# Swapping residues in a nanobody against a Polynucleobacter HMA domain

The target is an HMA domain-containing protein from Polynucleobacter: MNEIHLNVQDMESQACIKSITKALQDLHGVKSVHVDIQSGRVEITRTVDKSDDLIHALDAVGYPSSLDLDEQ

The starting binder is a 122-residue nanobody (VHH): QVQLQESGGGSVQAGGSLTLSCAASGYISSNSEIGWFRQAPGKENEGVAAIVLESGSITYADSVKGRFTISRDNAKDTVYLRMNSLKPEDTAIYYCASYRFNPATRTARMYWGQGTQVTVSS

The predicted pose of the binder on its target:
């Protein structure tokens, strides 16, 4: 099981949590999502060690993001 | 961390019934919501039913109201989805999920299992 940490921009309200979760639920092997609105951090647990599809899915719904390399 | 294990999926004829189970392990806070969502091939995830553990408050999607019943067995940390009057449109992978939002820290945690297949033949 792999943990992927993203810094996500433009998280302003609780409503962003539903959009982020829905976008990630469809992606291969994603098993959990932890969202911290105040810090902009999103933590994903999944069965594969990939992040590019996560970042692209979030960008598509309006939440630009990048890997948090200090947490990898 | 929370682990969720679905079971009870299978194939049935239209009009039939199935009961899905979700066994939870690990710590689940009493203010958590546990529920079910489903994904049919080529479609978006659809929330089906959910129960808030502390209050017992239940919600259903309009598409399943009157046909599906969610329930909980606190002694075994198990949530059930009883599905009656099944239709071919109910064919999907069904996932158990838990959700908790902490308004004091503005954080959320969501987990879901591997899914269980339900197939309804006409």
């Amino acid at each position: 099981m792999n943990e992927i940490h993203l810094n996500v921009q433009d998280m302003e309200s609780q409503a962003c949590i539903k959009s982020i979760t829905k976008a990630l639920q469809d992606l291969h092997g994603v098993k959990s999502v932890h969202v911290d609105i105040q810090s902009g951090r999103v933590e994903i647990t999944r069965t594969v060690d990939k992040s590019d599809d996560l970042i692209h899915a979030l960008d598509a719904v309006g939440y630009p993001s990048s890997l948090d390399l200090d947490e990898q | 961390q929370v682990q969720l294990q679905e079971s009870g999926g299978g194939s049935v004829q239209a009009g039939g019934s199935l009961t899905l189970s979700c066994a939870a392990s690990g710590y689940i806070s009493s203010n958590s919501e546990i529920g079910w969502f489903r994904q049919a091939p080529g479609k978006e995830n659809e929330g089906v039913a959910a129960i808030v553990l502390e209050s017992g408050s239940i919600t259903y999607a309009d598409s399943v109201k009157g046909r599906f019943t969610i329930s909980r067995d606190n002694a075994k940390d198990t949530v059930y989805l009883r599905m009656n009057s099944l239709k071919p449109e109910d064919t999907a992978i069904y996932y158990c999920a838990s959700y908790r939002f902490n308004p004091a820290t503005r954080t959320a945690r969501m987990y879901w299992g591997q899914g269980t297949q339900v197939t309804v033949s006409s």

The site spans a target helix (Q14 to Q25), a strand (K31 to D36) and adjoining loops. Numbering runs sequentially along each chain, without antibody conventions. Residues belong to the binder unless marked as the target's, and swaps lie in its CDR3 loop unless noted. All structures and binding effects here are computed, and none is measured.

## Y to W at position 99, R to F at position 109

The starting design has no reliable placement on the target, so neither Y99 nor R109 has known partners. Together, these swaps weaken predicted affinity. The mutant's placement is also uncertain, leaving no contacts to explain why.

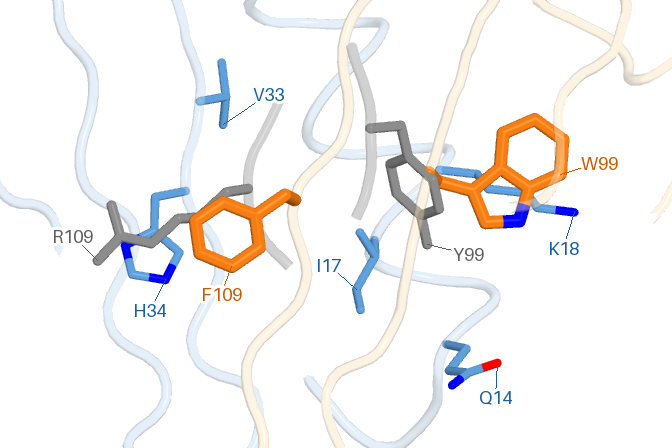
The swaps to W99 and F109 near target I17 and H34, with old side chains gray, new ones orange and target residues blue. The close-ups each come from a single predicted structure, whose polar contacts are dashed; a bond that most other predictions lack is treated as absent in the text.

## F to W at position 101, M to K at position 110

F101 and M110 likewise have no established contacts. Computed affinity following these swaps turns out lower than the starting design's. A larger ring and an added charge leave the binding mode unresolved.

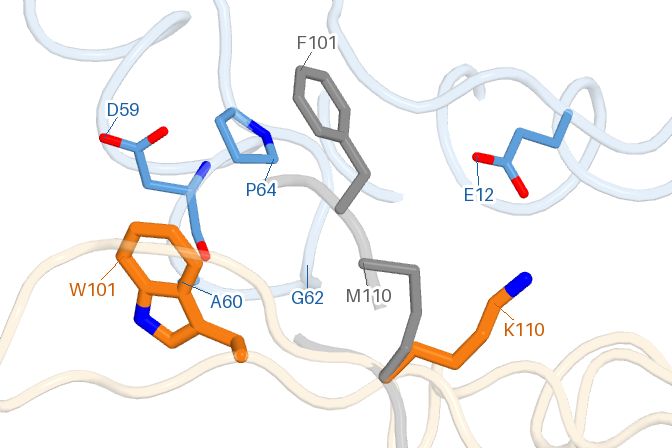
The swaps to W101 and K110 with target E12, D59 and P64, the old binder laid onto the new pose.

## T to S at position 105, T to F at position 107

Neither threonine has a known partner. Swap in serine and phenylalanine, and the nanobody ends up a weaker predicted binder. Again no dependable structure suggests a reason, and the starting design stays.

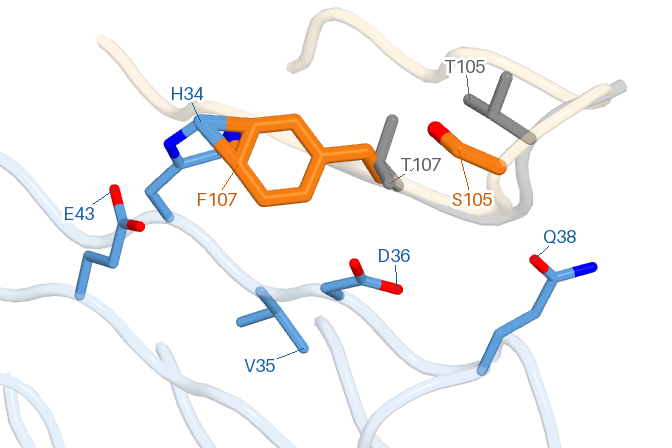
The swaps to S105 and F107 with target H34, D36 and Q38.

## R to K at position 106, M to T at position 110

R106 and M110 are long, flexible residues with no assigned contacts. This pair greatly improves predicted affinity, and the mutant becomes the best design so far.

A defined pose appears. K106 rests against target I37 and Q38, and T110 against target T21. Their backbones hydrogen-bond to those of target I37 and V33 respectively, suggesting that CDR3 pairs with the target's strand. Threonine branches close to the backbone and favors strand geometry, which may help, though neither swap is tested alone.

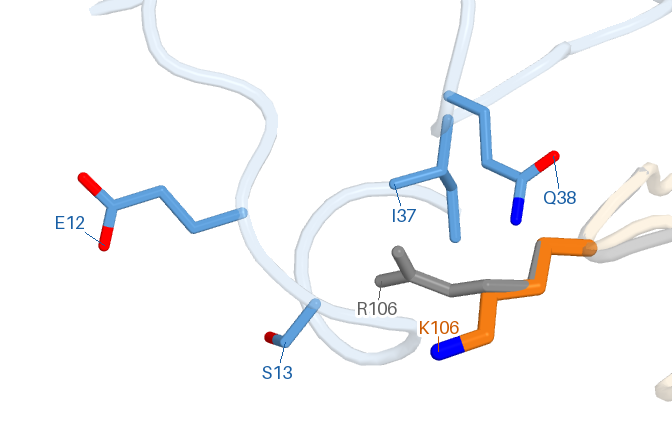
The swap to K106 with target E12, S13, I37 and Q38.

## R to Y at position 100, Y to E at position 111

R100 makes no lasting target contact, while Y111 lies against target S32 and H34 and hydrogen-bonds to the latter. Modelled affinity following these swaps turns out higher, so both carry forward.

Y100 also lacks a steady partner, E111 keeps only target S32, and framework Q114 loses a hydrogen bond to target K31. The contacts do not explain the gain.

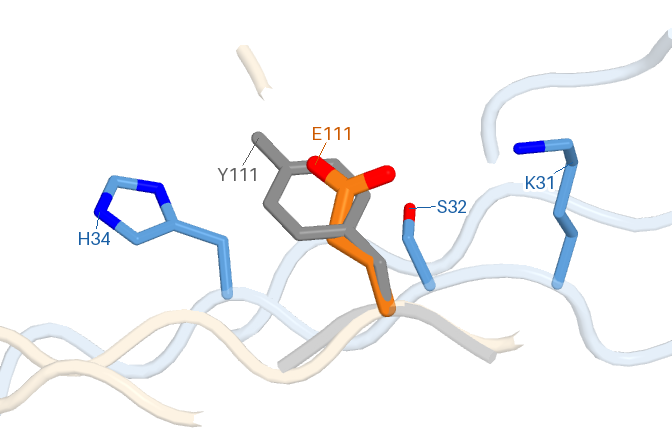
The swap to E111 with target K31, S32 and H34.

## F to L at position 101, T to S at position 107

F101 sits against target Q14 and I17, and T107 against target D36. Swap in these smaller residues and the result is a much weaker predicted binder than the best design so far.

S107 still meets target D36, but L101 reaches only target Q14. Uncovering the nonpolar target I17 is a plausible cost, although serine's lower preference for strands could contribute.

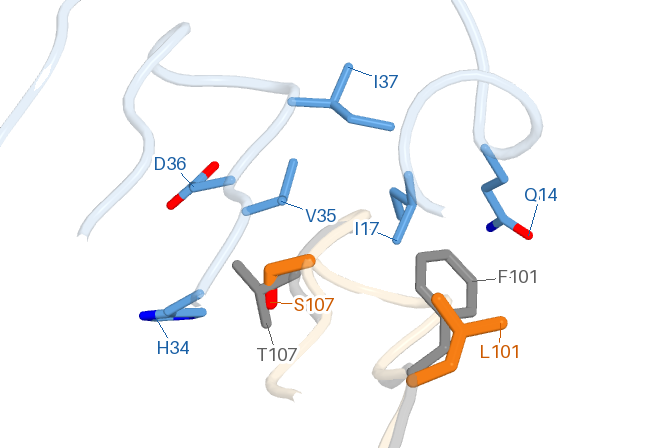
The swaps to L101 and S107 with target Q14, I17 and D36.

## A to Y at position 108, R to H at position 109

A108 nestles against target I17 and shares backbone hydrogen bonding with target V35, while R109 leans on target H34. These swaps sharply weaken predicted affinity.

The mutant has no reliable placement. Where backbones approach so closely, a tyrosine ring may not fit in alanine's space, but the histidine's part cannot be separated.

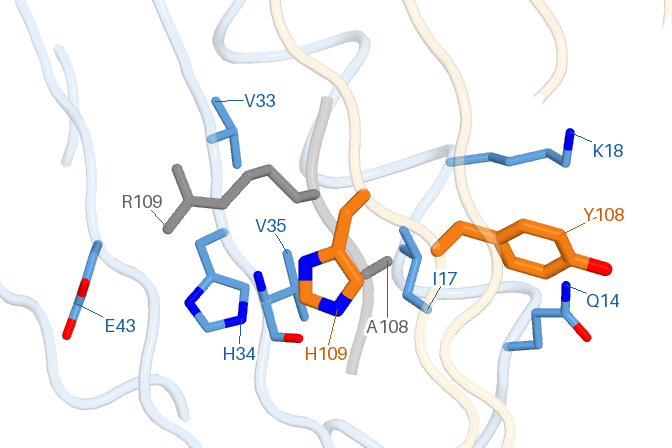
The swaps to Y108 and H109 with target I17, H34 and V35, the mutant laid onto the earlier pose.

## T to D at position 105, A to L at position 108

T105 only grazes target D36 and Q38, and A108 adjoins target I17 and V35. Computed affinity following these swaps turns out far lower.

The pose again becomes uncertain. Both larger residues tried at 108 accompany this loss, which suggests crowding, although D105 could also repel target D36.

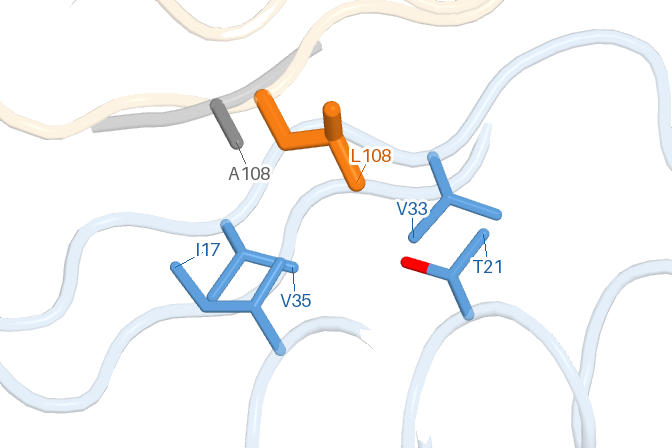
The swap to L108 with target I17, T21, V33 and V35.

## K to S at position 106, E to R at position 111

K106 lies along target I37 and Q38, and E111 touches target S32. Swap in serine and arginine, and the nanobody is expected to bind more weakly.

S106 keeps the backbone bond to target I37 but loses the packing, probably because it is too short. R111 still touches target S32, though its reversed charge may matter. Framework N45 gains a hydrogen bond to the backbone of target K22, without rescuing the mutant.

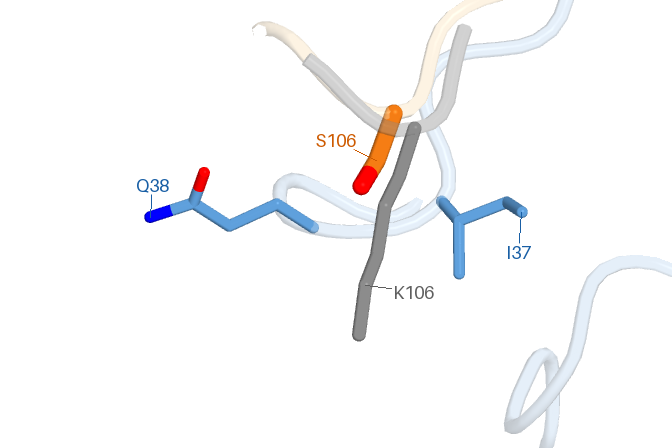
The swap to S106 with target I37 and Q38.

## Y to F at position 99, T to P at position 110

Y99 just brushes target I17, while T110 meets target T21 and pairs with the backbone of target V33. This combination greatly weakens predicted affinity.

No dependable pose remains. Proline lacks a backbone NH and fits poorly in paired strands, making it a likelier cause than the lost tyrosine hydroxyl.

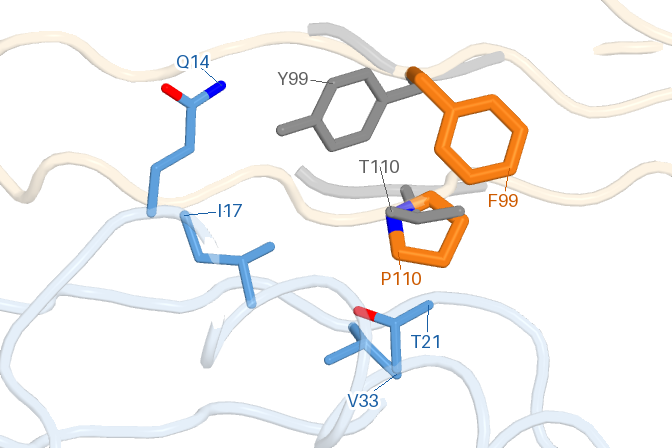
The swaps to F99 and P110 with target I17, T21 and V33, the mutant laid onto the earlier pose.

## Y to K at position 99, F to T at position 101

Y99 skims target I17, and F101 covers both it and target Q14. Modelled affinity following these swaps turns out much lower.

The model can no longer place the binder with confidence. Replacing aromatic rings with charged and polar groups probably leaves this patch of helix without a suitable nonpolar partner.

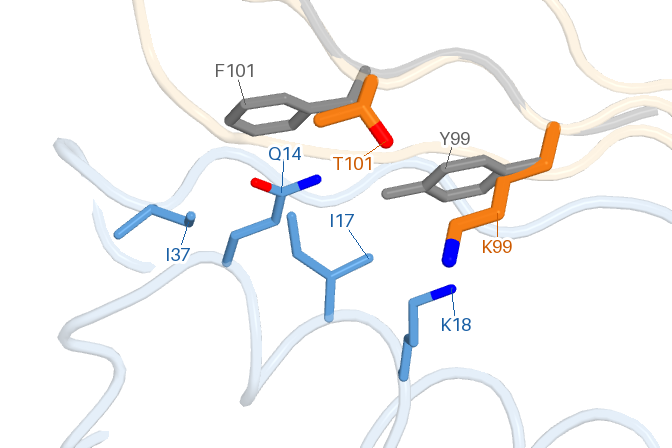
The swaps to K99 and T101 with target Q14, I17 and K18, the mutant laid onto the earlier pose.

## T to D at position 107, T to L at position 110

T107 rests on target D36, and T110 on target T21. Swap in aspartate and leucine, and predicted binding becomes far weaker.

L110 keeps its backbone pairing and extends to target Q25, but D107 brings a negative charge close to target D36. Repulsion is a likely cost, and leucine's extra bulk may be another.

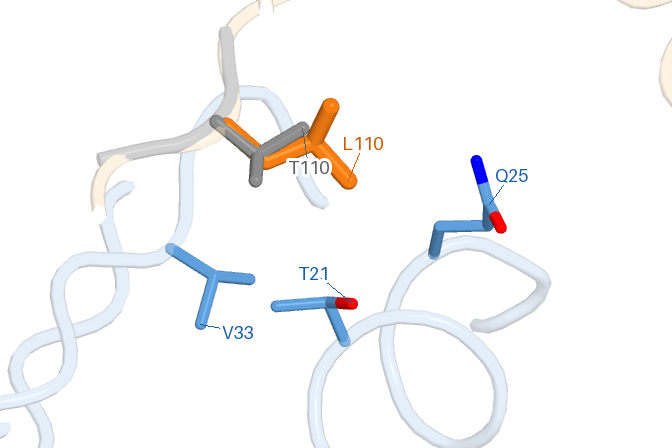
The swap to L110 with target T21, Q25 and V33.

## F to L at position 101, K to R at position 106

F101 contacts target Q14 and I17, and K106 contacts target I37 and Q38. The two swaps weaken predicted affinity by a wide margin.

L101 hardly reaches its partners. R106 holds target I37 but loses target Q38, while framework N45 gains a hydrogen bond to target Q25. Both mutants with L101 fare much worse, suggesting that leucine cannot replace the broad phenyl ring.

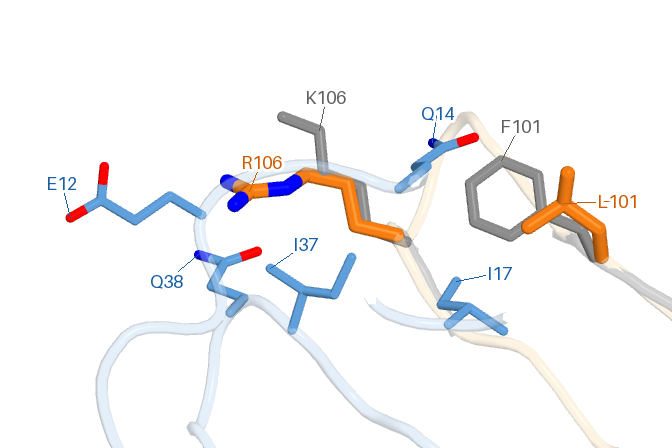
The swaps to L101 and R106 with target Q14, I17, I37 and Q38.

## K to R at position 106, R to T at position 109

K106 lies beside target I37 and Q38, and R109 rests on target H34 without a hydrogen bond. Computed affinity following these swaps turns out higher, making this the best design so far.

R106 keeps lysine's contacts and adds a hydrogen bond to target Q38, while T109 hydrogen-bonds to target H34. T107 now touches that histidine too, and framework Q39 and N45 engage target D26 and K22. Better polar pairing may seat the binder more closely, with either swap contributing. Arginine's return also hints that the earlier large gain owed more to T110 than to K106.

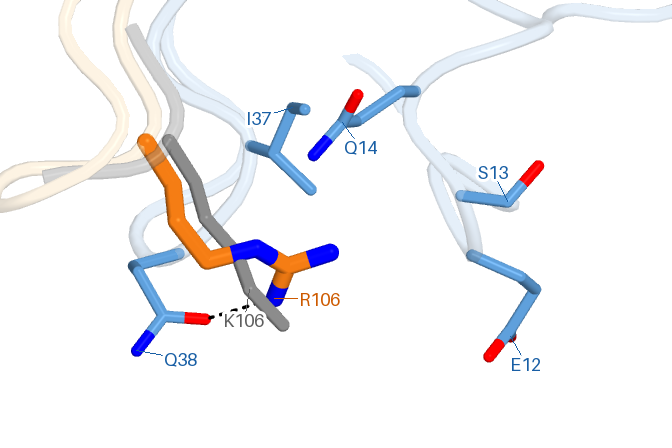
The swap to R106 with target E12, Q14, I37 and Q38.

## E to R at position 54, T to Y at position 109

E54, in CDR2, has no steady target partner, while T109 hydrogen-bonds to target H34. Swap in arginine and tyrosine, and the nanobody ends up a far weaker predicted binder.

R54 has no steady partner either. Y109 merely leans on target H34, which now hydrogen-bonds to E111, and the contacts just gained by Q39, N45 and T107 disappear. The ring may shift the binder, though an indirect effect of the charge reversal is possible.

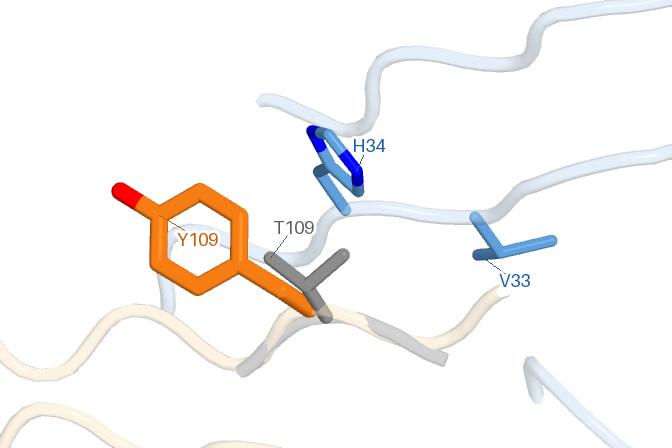
The swap to Y109 with target V33 and H34.

## T to R at position 105, T to L at position 109

T105 sits at the fringe of target D36 and Q38, and T109 bonds to target H34. These swaps weaken predicted affinity.

R105 stays peripheral. L109 touches target H34, but its side chain cannot hydrogen-bond, a likely cost. A108 loses its backbone bond to that histidine and Q39 its packing against target D26, although R106 gains a bond to the backbone of target E12.

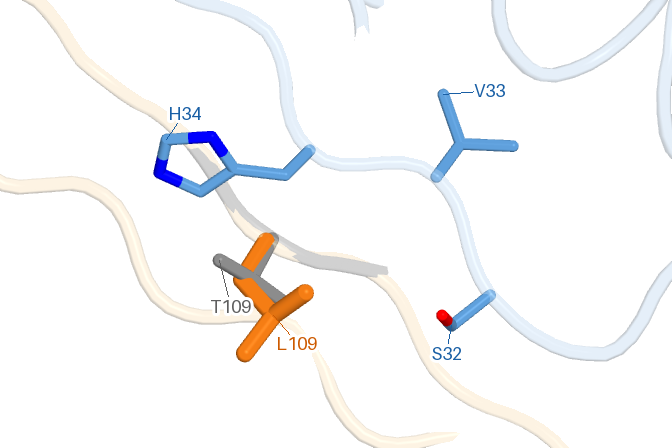
The swap to L109 with target S32, V33 and H34.

## R to L at position 106, T to R at position 107

R106 lies along target I37 and hydrogen-bonds to target Q38, while T107 touches target H34 and D36. Modelled affinity following these swaps turns out lower.

R107 forms a salt bridge with target D36. L106 retains the packing and backbone pairing but loses the bond to target Q38, and the Q39 packing and N45 bond go too. An exposed salt bridge, competing with water, may not repay these losses.

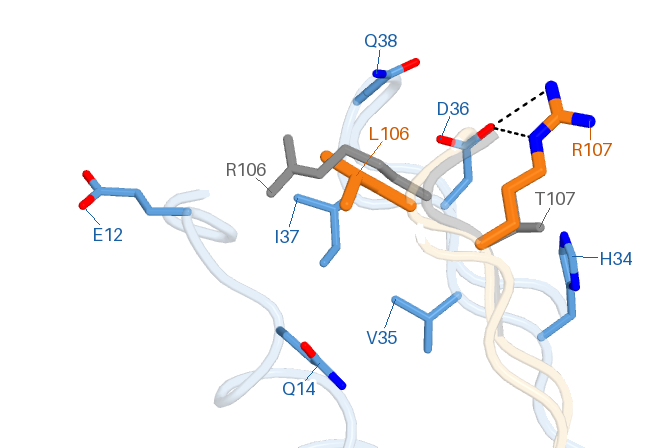
The swaps to L106 and R107 with target H34, D36, I37 and Q38.

## T to R at position 109, T to M at position 110

T109 bonds to target H34, and T110 sits against target T21. Swap the original residues back in, and predicted binding ends up much weaker.

M110 spreads across target I17, T21 and V33, and R106 bonds to the backbone of target E12. However, R109 only rests on target H34, and both T107's contact and A108's backbone bond with that histidine vanish. Longer side chains may disturb the strand's close fit.

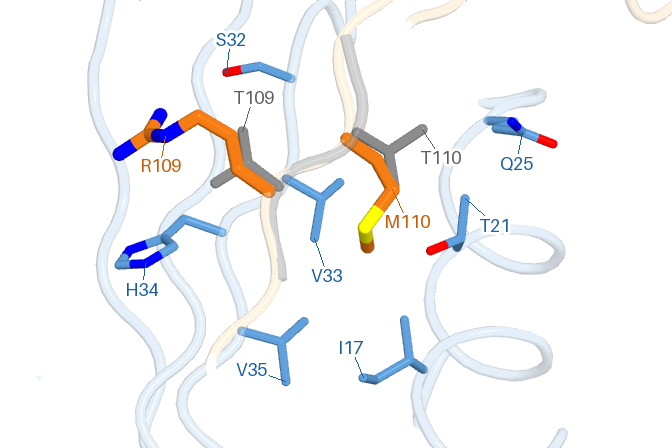
The swaps to R109 and M110 with target I17, T21, V33 and H34.

## The resulting design

The best design overall is the mutant that pairs R106 with T109: QVQLQESGGGSVQAGGSLTLSCAASGYISSNSEIGWFRQAPGKENEGVAAIVLESGSITYADSVKGRFTISRDNAKDTVYLRMNSLKPEDTAIYYCASYYFNPATRTATTEWGQGTQVTVSS

It carries R to Y at position 100, R to T at position 109, M to T at position 110 and Y to E at position 111. Its modelled interface is confident, and it is predicted to bind far better than the starting design.

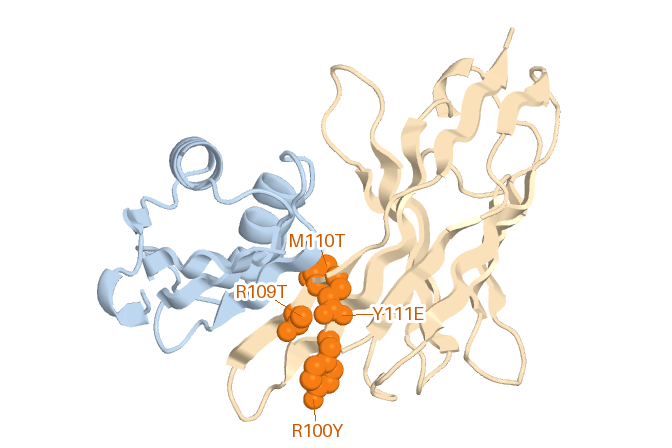
The final complex, with the target pale blue, the binder pale orange and side chains that differ from the start as orange spheres.

## What this target wants from a binder

The predictions favor a binder that runs alongside the target's strand, with the backbones of R106, A108, T110 and W112 bonding to target I37, V35, V33 and K31 respectively. Framework W112 also fills the space between helix and strand near target Q25 and V30, while F37, Q39 and N45 meet target Q25, D26 and K22. These framework positions go untested.

Because swaps come in pairs, individual preferences are inferences. The models favor phenylalanine at 101 over target I17, a long polar side chain at 106 beside target Q38, and little bulk at 108. They favor threonine at 107, 109 and 110, with T109 hydrogen-bonding to target H34. Y100 and E111 accompany a gain that remains unexplained.

The predictions argue against proline in the paired strand, negative charge beside target D36, a smaller residue at 101 and bulky ones at 108 to 110. An added contact, even a salt bridge, appears to offer little when the surrounding fit suffers.